Q: What surface of the bacterial outer membrane lipoprotein Blc does this nanobody cover?

The target sequence is: MSPAYPVLVALVWLTACASPMPQPLPTVGAVDLQRYAGTWYEIARLPNRFQSMCASDVRAHYAPEDGAIAVVNSCRTGDGKLERAEGVAHVVAGSAGSKLRVSFFRPFYGDYWILALDPDYRWVLVGEPAGRYAWVLARAPELDDATLARLLARADALGFARQAFVRTPHTGH

The starting nanobody is: QLQLVESGGGLVQAGGSMRLSCAASRNIEDYGMGWHRQAPGKQRELVAKIFFDRTYYADSVKGRFTISRDNTKNTVYLQMNSLKVEDTAVYYCAAKTMFSPEDYWGQGTQVTVSS

A: It covers loops rich in aromatic side chains, plus part of the neighbouring strands. With each chain numbered sequentially, rather than by an antibody scheme, the binder's CDR1 meets target R49 and S52. CDR2 lies against target R49, F50 and the loop from F105 to Y109. CDR3 touches target F104 and F105 and reaches a patch that includes F50, M53, C54 and N73 to C75. All the structures and binding effects here are computed, and none is measured.

Q: Taking the starting nanobody as the parent sequence, is the effect of K49V with S100K enhancing, neutral or detrimental?

A: Neutral, by prediction. Binder V49 still rests against target F105 and F108, but lacks the lysine's hydrogen bond to the R106 backbone. Binder S100 only grazes target E83 to A85, and K100 finds no steady partner. Nearby, binder F99 trades target Q51, C54 and N73 for A85. Neither swap is kept.

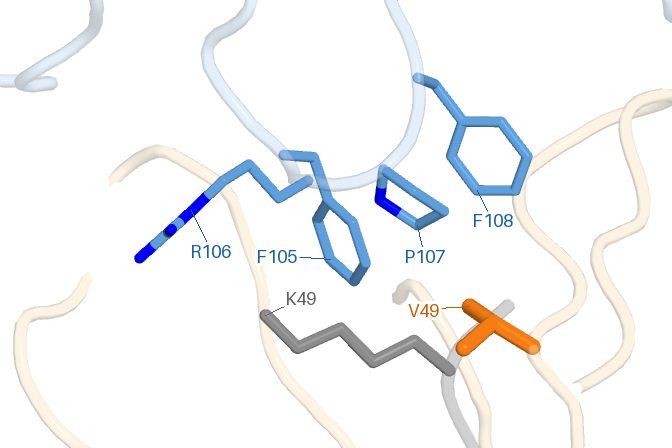
K49V is shown near target F105 to F108, with the old side chain gray, the new one orange and target residues blue. The close-ups each come from a single predicted structure, whose polar contacts are dashed; the text goes by what most predictions agree on, which may be fewer bonds.

Q: Does the T97S variant bind more tightly or more loosely than the parent sequence?

A: Neither; it is predicted to bind about as well. This CDR3 position has no lasting contact with the target as threonine or serine, which may be why losing a methyl group matters little. T97 stays.

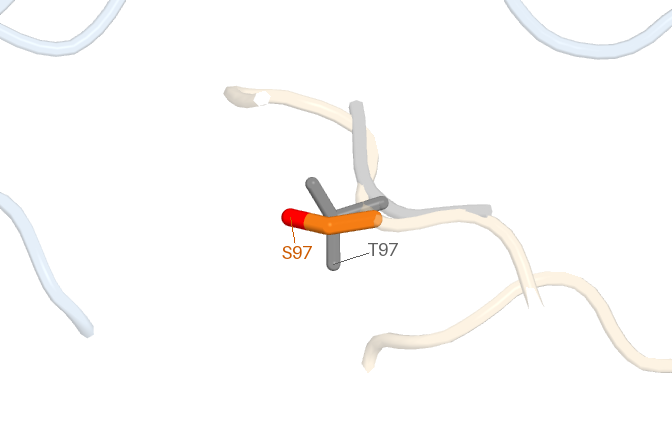
T97S is shown with no target residue close enough to draw.

Q: True or false: D30A with F51L changes binding very little.

A: False; predicted binding improves. In CDR1, D30 touches target R49 and hydrogen bonds to S52, whereas alanine only brushes that loop. In CDR2, L51 loses target F50 but keeps F105 and F108, so an aliphatic side chain appears sufficient against those rings. The contacts don't explain the gain, and both swaps enter the parent sequence.

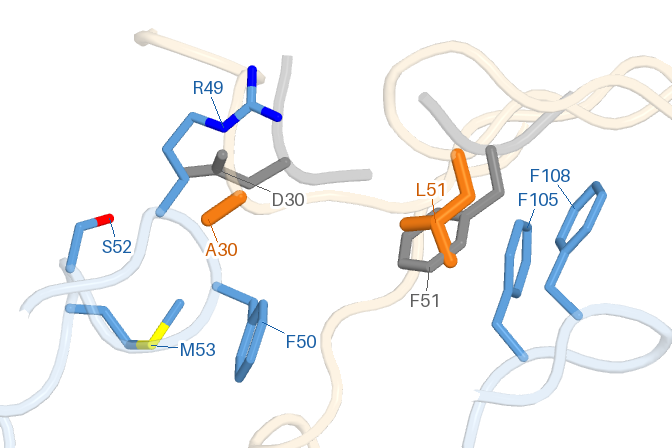
D30A and F51L are shown with target R49, F50, S52, F105 and F108.

Q: How would you classify K49V with K96R: enhancing, neutral or detrimental?

A: Strongly detrimental in the prediction. In the parent sequence both lysines lean on target F105, and binder K49 also reaches target F108 and the R106 backbone. The variant cannot be placed reliably on the target. Since K49V is tolerated in an earlier pairing, suspicion falls on K96R, though it is not isolated. Both lysines stay.

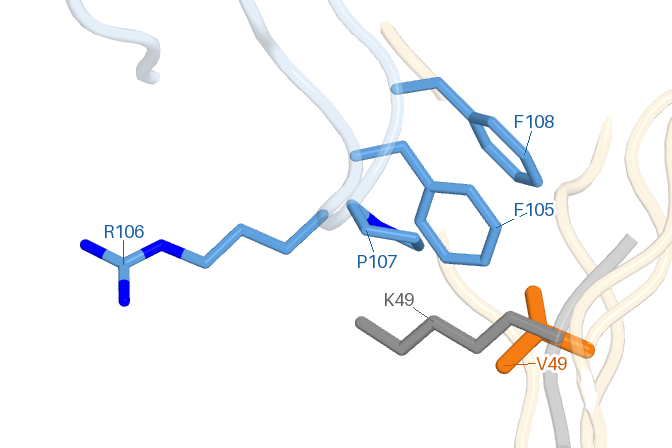
K49V is shown with target F105, R106, P107 and F108.

Q: Does F52E make the binder hold on more tightly or more loosely?

A: More tightly, as modelled. Binder F52, in CDR2, lies against target R49 and F50. Glutamate keeps the F50 contact while forming a salt bridge with target R49 and a hydrogen bond to Y133, so pairing with the arginine's charge probably serves better than covering it with a ring. Elsewhere, binder L51 regains target F50, binder R54 is no longer near the like charge of target R101, and binder F99 loses a backbone hydrogen bond with target R84. F52E is carried forward.

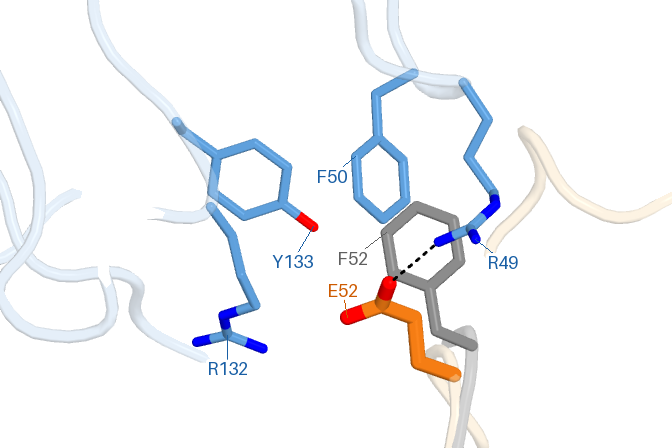
F52E is shown with target R49, F50, R132 and Y133.

Q: True or false: M98A with F99M makes little difference.

A: False; predicted binding deteriorates. In CDR3, M98 spans target F50 and F104, but alanine reaches only F104. Binder M99 keeps target M53, C54 and N73 to C75, while losing the phenylalanine's contacts with Q51 and V58. Thinner nonpolar coverage is a plausible cause, though either swap could be responsible. Both are dropped.

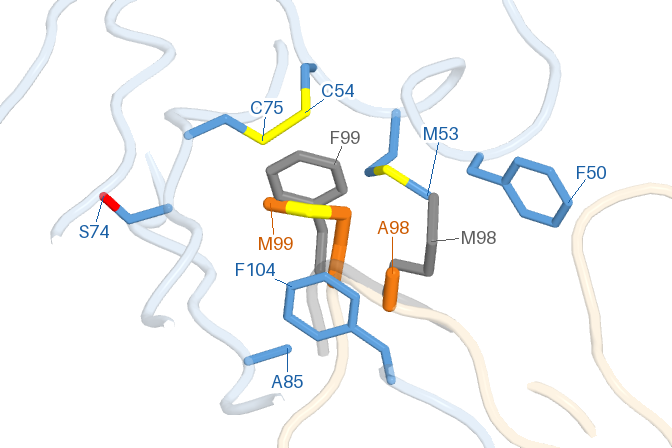
M98A and F99M are shown with target F50, M53, C54, C75 and F104.

Q: Is G32W with I50M enhancing, neutral or detrimental?

A: Detrimental, by a large computed margin. Binder G32 in CDR1 just skims target F105, and binder I50 in CDR2 skims F105 and F108. No dependable bound arrangement emerges for the variant. There may be no room for tryptophan where glycine sits, but the methionine could contribute too. The parent sequence stands.

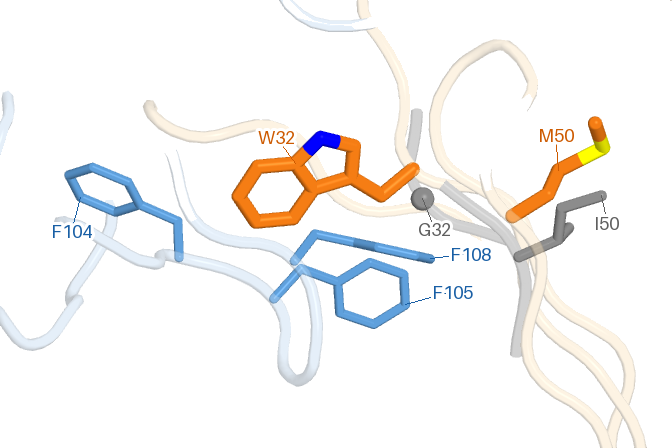
G32W and I50M are shown with target F104, F105 and F108.

Q: Does the Y56A variant bind more tightly or more loosely?

A: Neither; its expected affinity is about the same. Alanine at this CDR2 position touches target P107 and F108, as tyrosine does. That suggests the useful contact lies near the binder's backbone, with the ring adding little. Y56 is retained.

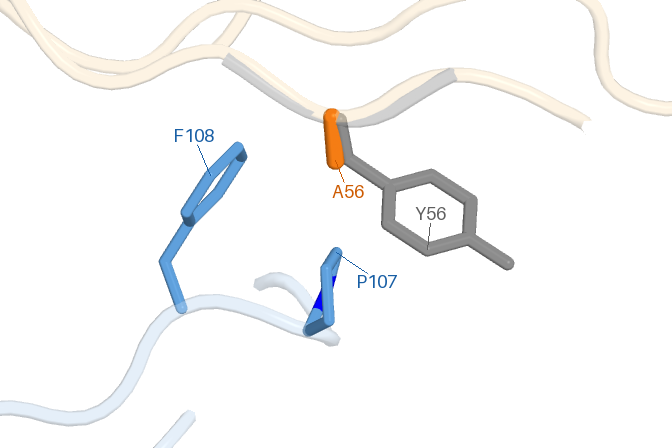
Y56A is shown with target P107 and F108.

Q: True or false: K96I leaves binding nearly unchanged.

A: False; predicted binding falls sharply. Isoleucine at this CDR3 position still meets target F105, and binder F99 even gains a backbone hydrogen bond with target R84, so the contacts don't account for the loss. Perhaps a stiff, branched, nonpolar side chain fits less well than a flexible one with a polar tip. K96 stays.

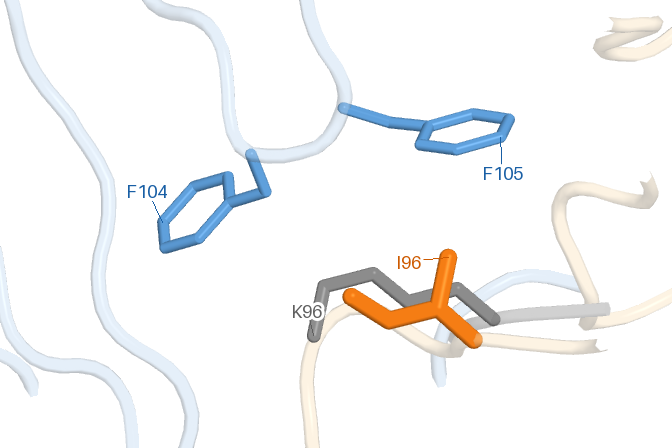
K96I is shown with target F104 and F105.

Q: Which describes G32L with Y56A: enhancing, neutral or detrimental?

A: Detrimental, according to the prediction. Binder A56 keeps target P107 and F108, and binder L32 presses against F105 and F108, where glycine hardly reaches. The nanobody shifts, however: its E52 loses the salt bridge to target R49, its K49 leaves target F105, and its F99 leaves target Q51. New contacts from binder A30 and M98 apparently don't compensate. Because Y56A alone is neutral, bulk at position 32 is the likely cause. Neither swap is kept.

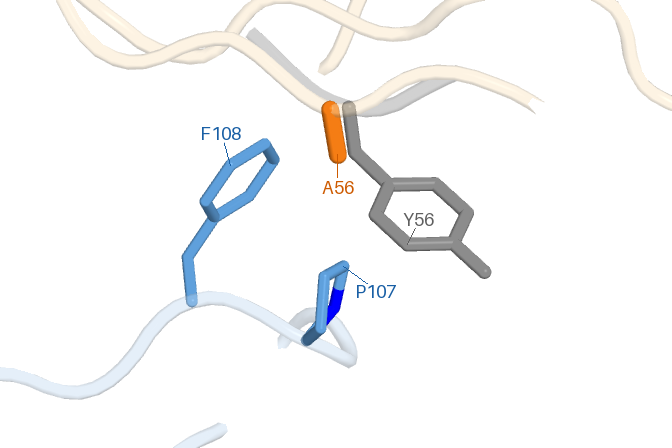
Y56A is shown beside target P107 and F108.

Q: With K96E, is binding tighter or looser?

A: Looser, as computed, so lysine remains. Glutamate also touches target F105, and binder F99 again gains the backbone bond with target R84. Reversing the charge costs less than introducing isoleucine, so charge alone is unlikely to explain the preference. Lysine's length and polarity may both count.

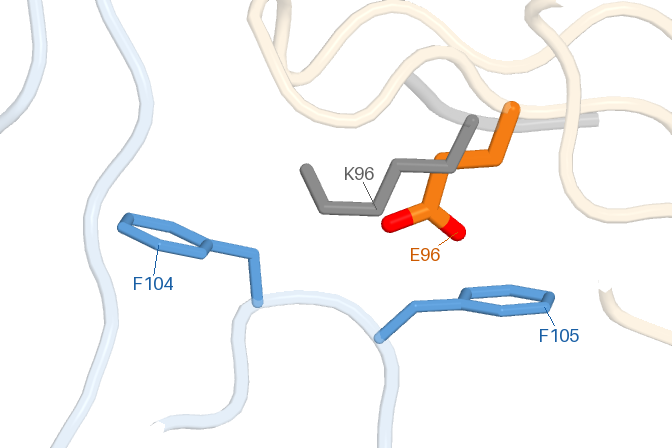
K96E is shown with target F104 and F105.

Q: True or false: R54S with S100R has very little effect.

A: False; modelled binding weakens. In CDR2, serine keeps target F108 but loses the arginine's hydrogen bond to the Y109 backbone. In CDR3, R100 turns a glancing contact into a salt bridge with target E83, while binder F99 loses target V58. The new charge pair seemingly fails to repay the losses, though the two effects can't be separated. Both swaps are discarded.

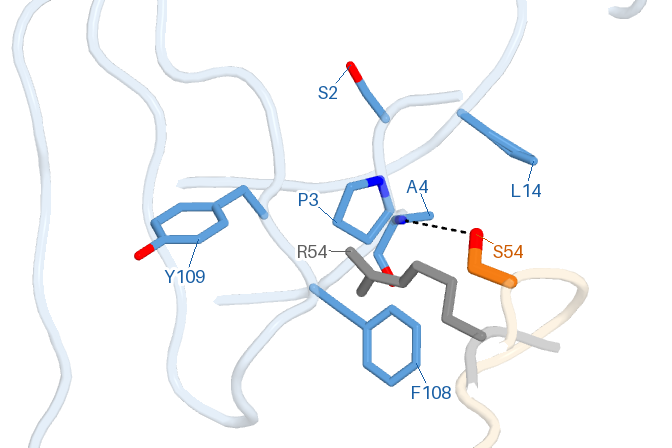
R54S is shown with target F108 and Y109, along with S2, P3, A4 and L14.

Q: Would you class I50L with F99H as enhancing, neutral or detrimental?

A: Detrimental to predicted affinity. Binder position 50 remains at the fringe of target F105 and F108. Binder H99 keeps target Q51, M53 and C54 and adds hydrogen bonds to the backbones of F50 and R84, but gives up V58 and N73 to C75. This hints that covering the patch matters more than adding polar bonds. The parent sequence is unchanged.

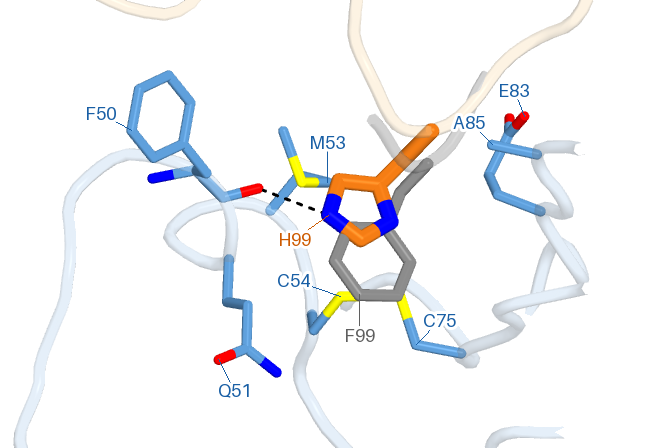
F99H is shown with target F50, Q51, M53, C54 and C75.

Q: Does the variant with P101S and E102R bind more tightly or more loosely?

A: More tightly, by prediction. In CDR3, P101 only grazes target E83 and R84. Serine, which has the backbone NH that proline lacks, makes a backbone-to-backbone hydrogen bond with target R84, and binder S100 gains a hydrogen bond to target E83. Binder E102 has no steady contact, and R102 sits near target K81, a like charge. Better pairing along the strand plausibly drives the gain, but neither swap is isolated. Both are carried forward.

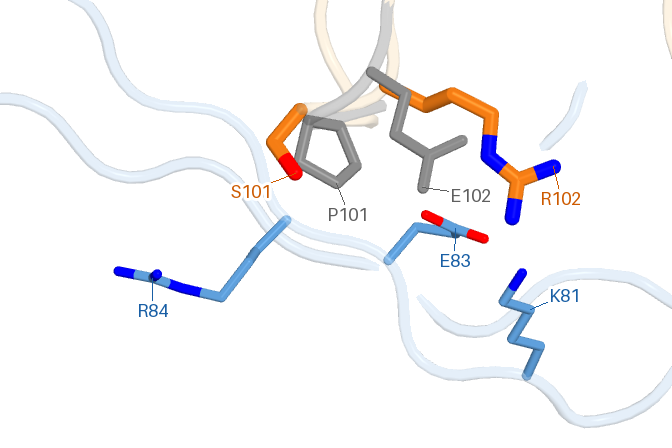
P101S and E102R are shown with target K81, E83 and R84.

Q: True or false: M98L with F99M changes binding very little.

A: False; computed binding improves. Binder L98 holds both target F50 and F104, as methionine does. Binder M99 covers target Q51, M53, C54 and N73 to C75, though it loses V58 and the backbone bond to R84 that F99 makes in this parent sequence. The contacts don't reveal the source of the gain, but the contrast with the M98A pairing suggests position 98 needs enough bulk to reach both rings. Both swaps are kept.

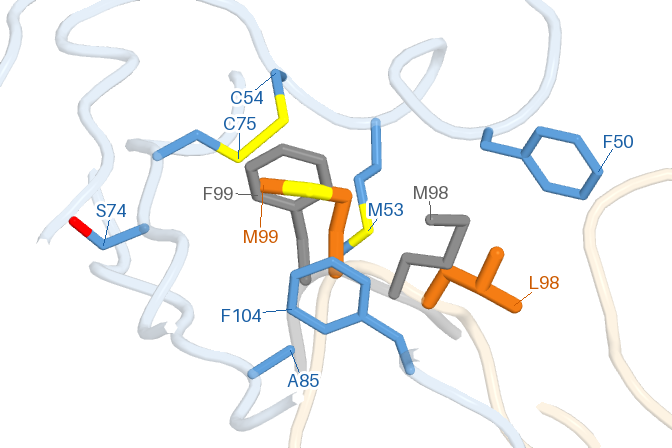
M98L and F99M are shown with target F50, M53, C54, C75 and F104.

Q: Is L98P with M99Q enhancing, neutral or detrimental?

A: Detrimental, as modelled. Binder P98 still touches target F50 and F104, but binder Q99 retains only M53 and C54, losing Q51 and N73 to C75. A polar amide may suit this patch poorly, and proline may also constrain the loop. L98 and M99 stay.

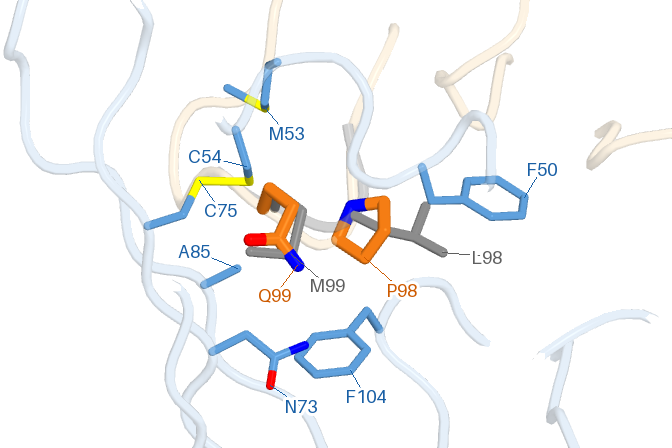
L98P and M99Q are shown with target F50, M53, C54, N73, C75 and F104.

Q: Does T55Y with S100Q tighten or loosen binding?

A: It is predicted to loosen it. In CDR2, position 55 scarcely reaches target F108 with either side chain. Binder Q100 keeps the hydrogen bond to target E83 and settles against M53 and E83, while binder M99 loses target Q51. The longer side chain may disturb its neighbour, though the tyrosine can't be ruled out. Neither swap is adopted.

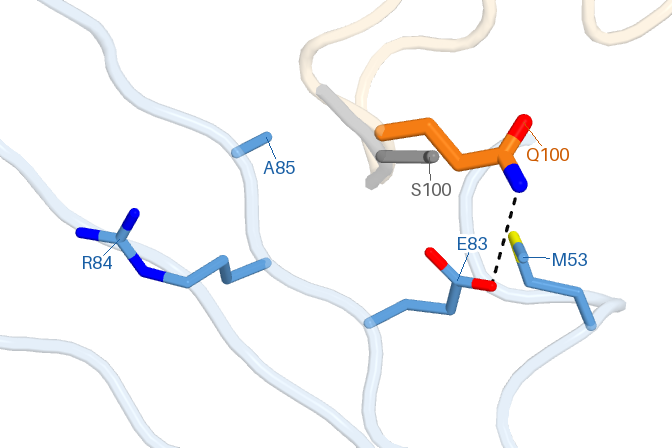
S100Q is shown with target M53, E83, R84 and A85.

Q: True or false: G32W with Y56W makes little difference.

A: False; predicted binding deteriorates greatly. In the parent sequence, G32 brushes target F105 and Y56 rests on target P107 and F108, but the variant yields no trustworthy complex. Every variant that enlarges binder position 32 fares worse, which points to crowding, although each carries a second swap. This pair is dropped.

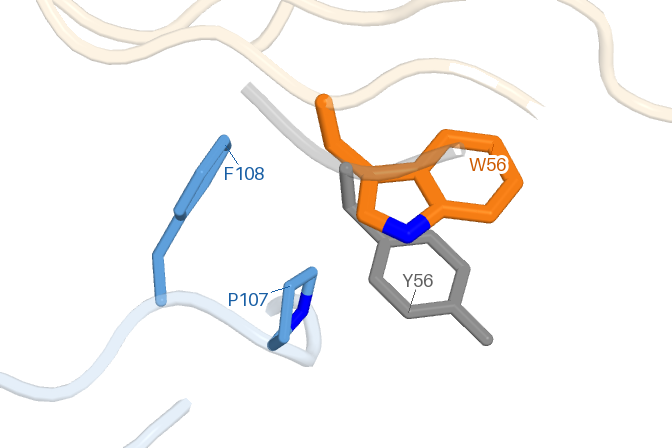
Y56W is shown with target P107 and F108.

Q: Which design comes out best overall?

A: The one carrying D30A, F51L, F52E, M98L, F99M, P101S and E102R. It is predicted to bind far better than the starting nanobody, and its interface is modelled with confidence.

Its sequence is: QLQLVESGGGLVQAGGSMRLSCAASRNIEAYGMGWHRQAPGKQRELVAKILEDRTYYADSVKGRFTISRDNTKNTVYLQMNSLKVEDTAVYYCAAKTLMSSRDYWGQGTQVTVSS

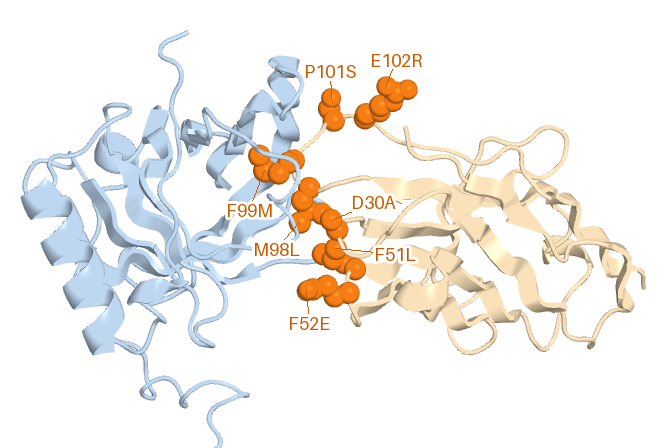
The whole final complex is shown with the target pale blue, the binder pale orange and side chains that differ from the start as orange spheres.

Q: What does this target want from a binder?

A: The predictions favor nonpolar contact with its aromatic loops, supported by well-placed polar bonds. In CDR2, that means L51 against target F50, F105 and F108, and an acidic E52 beside target R49. Binder K49 and R54 lie along target F108 and hydrogen bond to that loop's backbone, although K49V is tolerated in one pairing, and binder position 56 can do without its ring.

In CDR3, they favor lysine at 96 beside target F105, leucine at 98 across target F50 and F104, and a hydrophobic residue such as methionine at 99 over target M53, C54 and N73 to C75. Small serines at binder 100 and 101 supply hydrogen bonds to target E83 and R84.

They argue against replacing binder K96 or adding bulk at G32. Less firmly, because the swaps come in pairs, they also disfavor alanine or proline at binder 98, polar side chains at 99, longer ones at 100 and a shortened R54.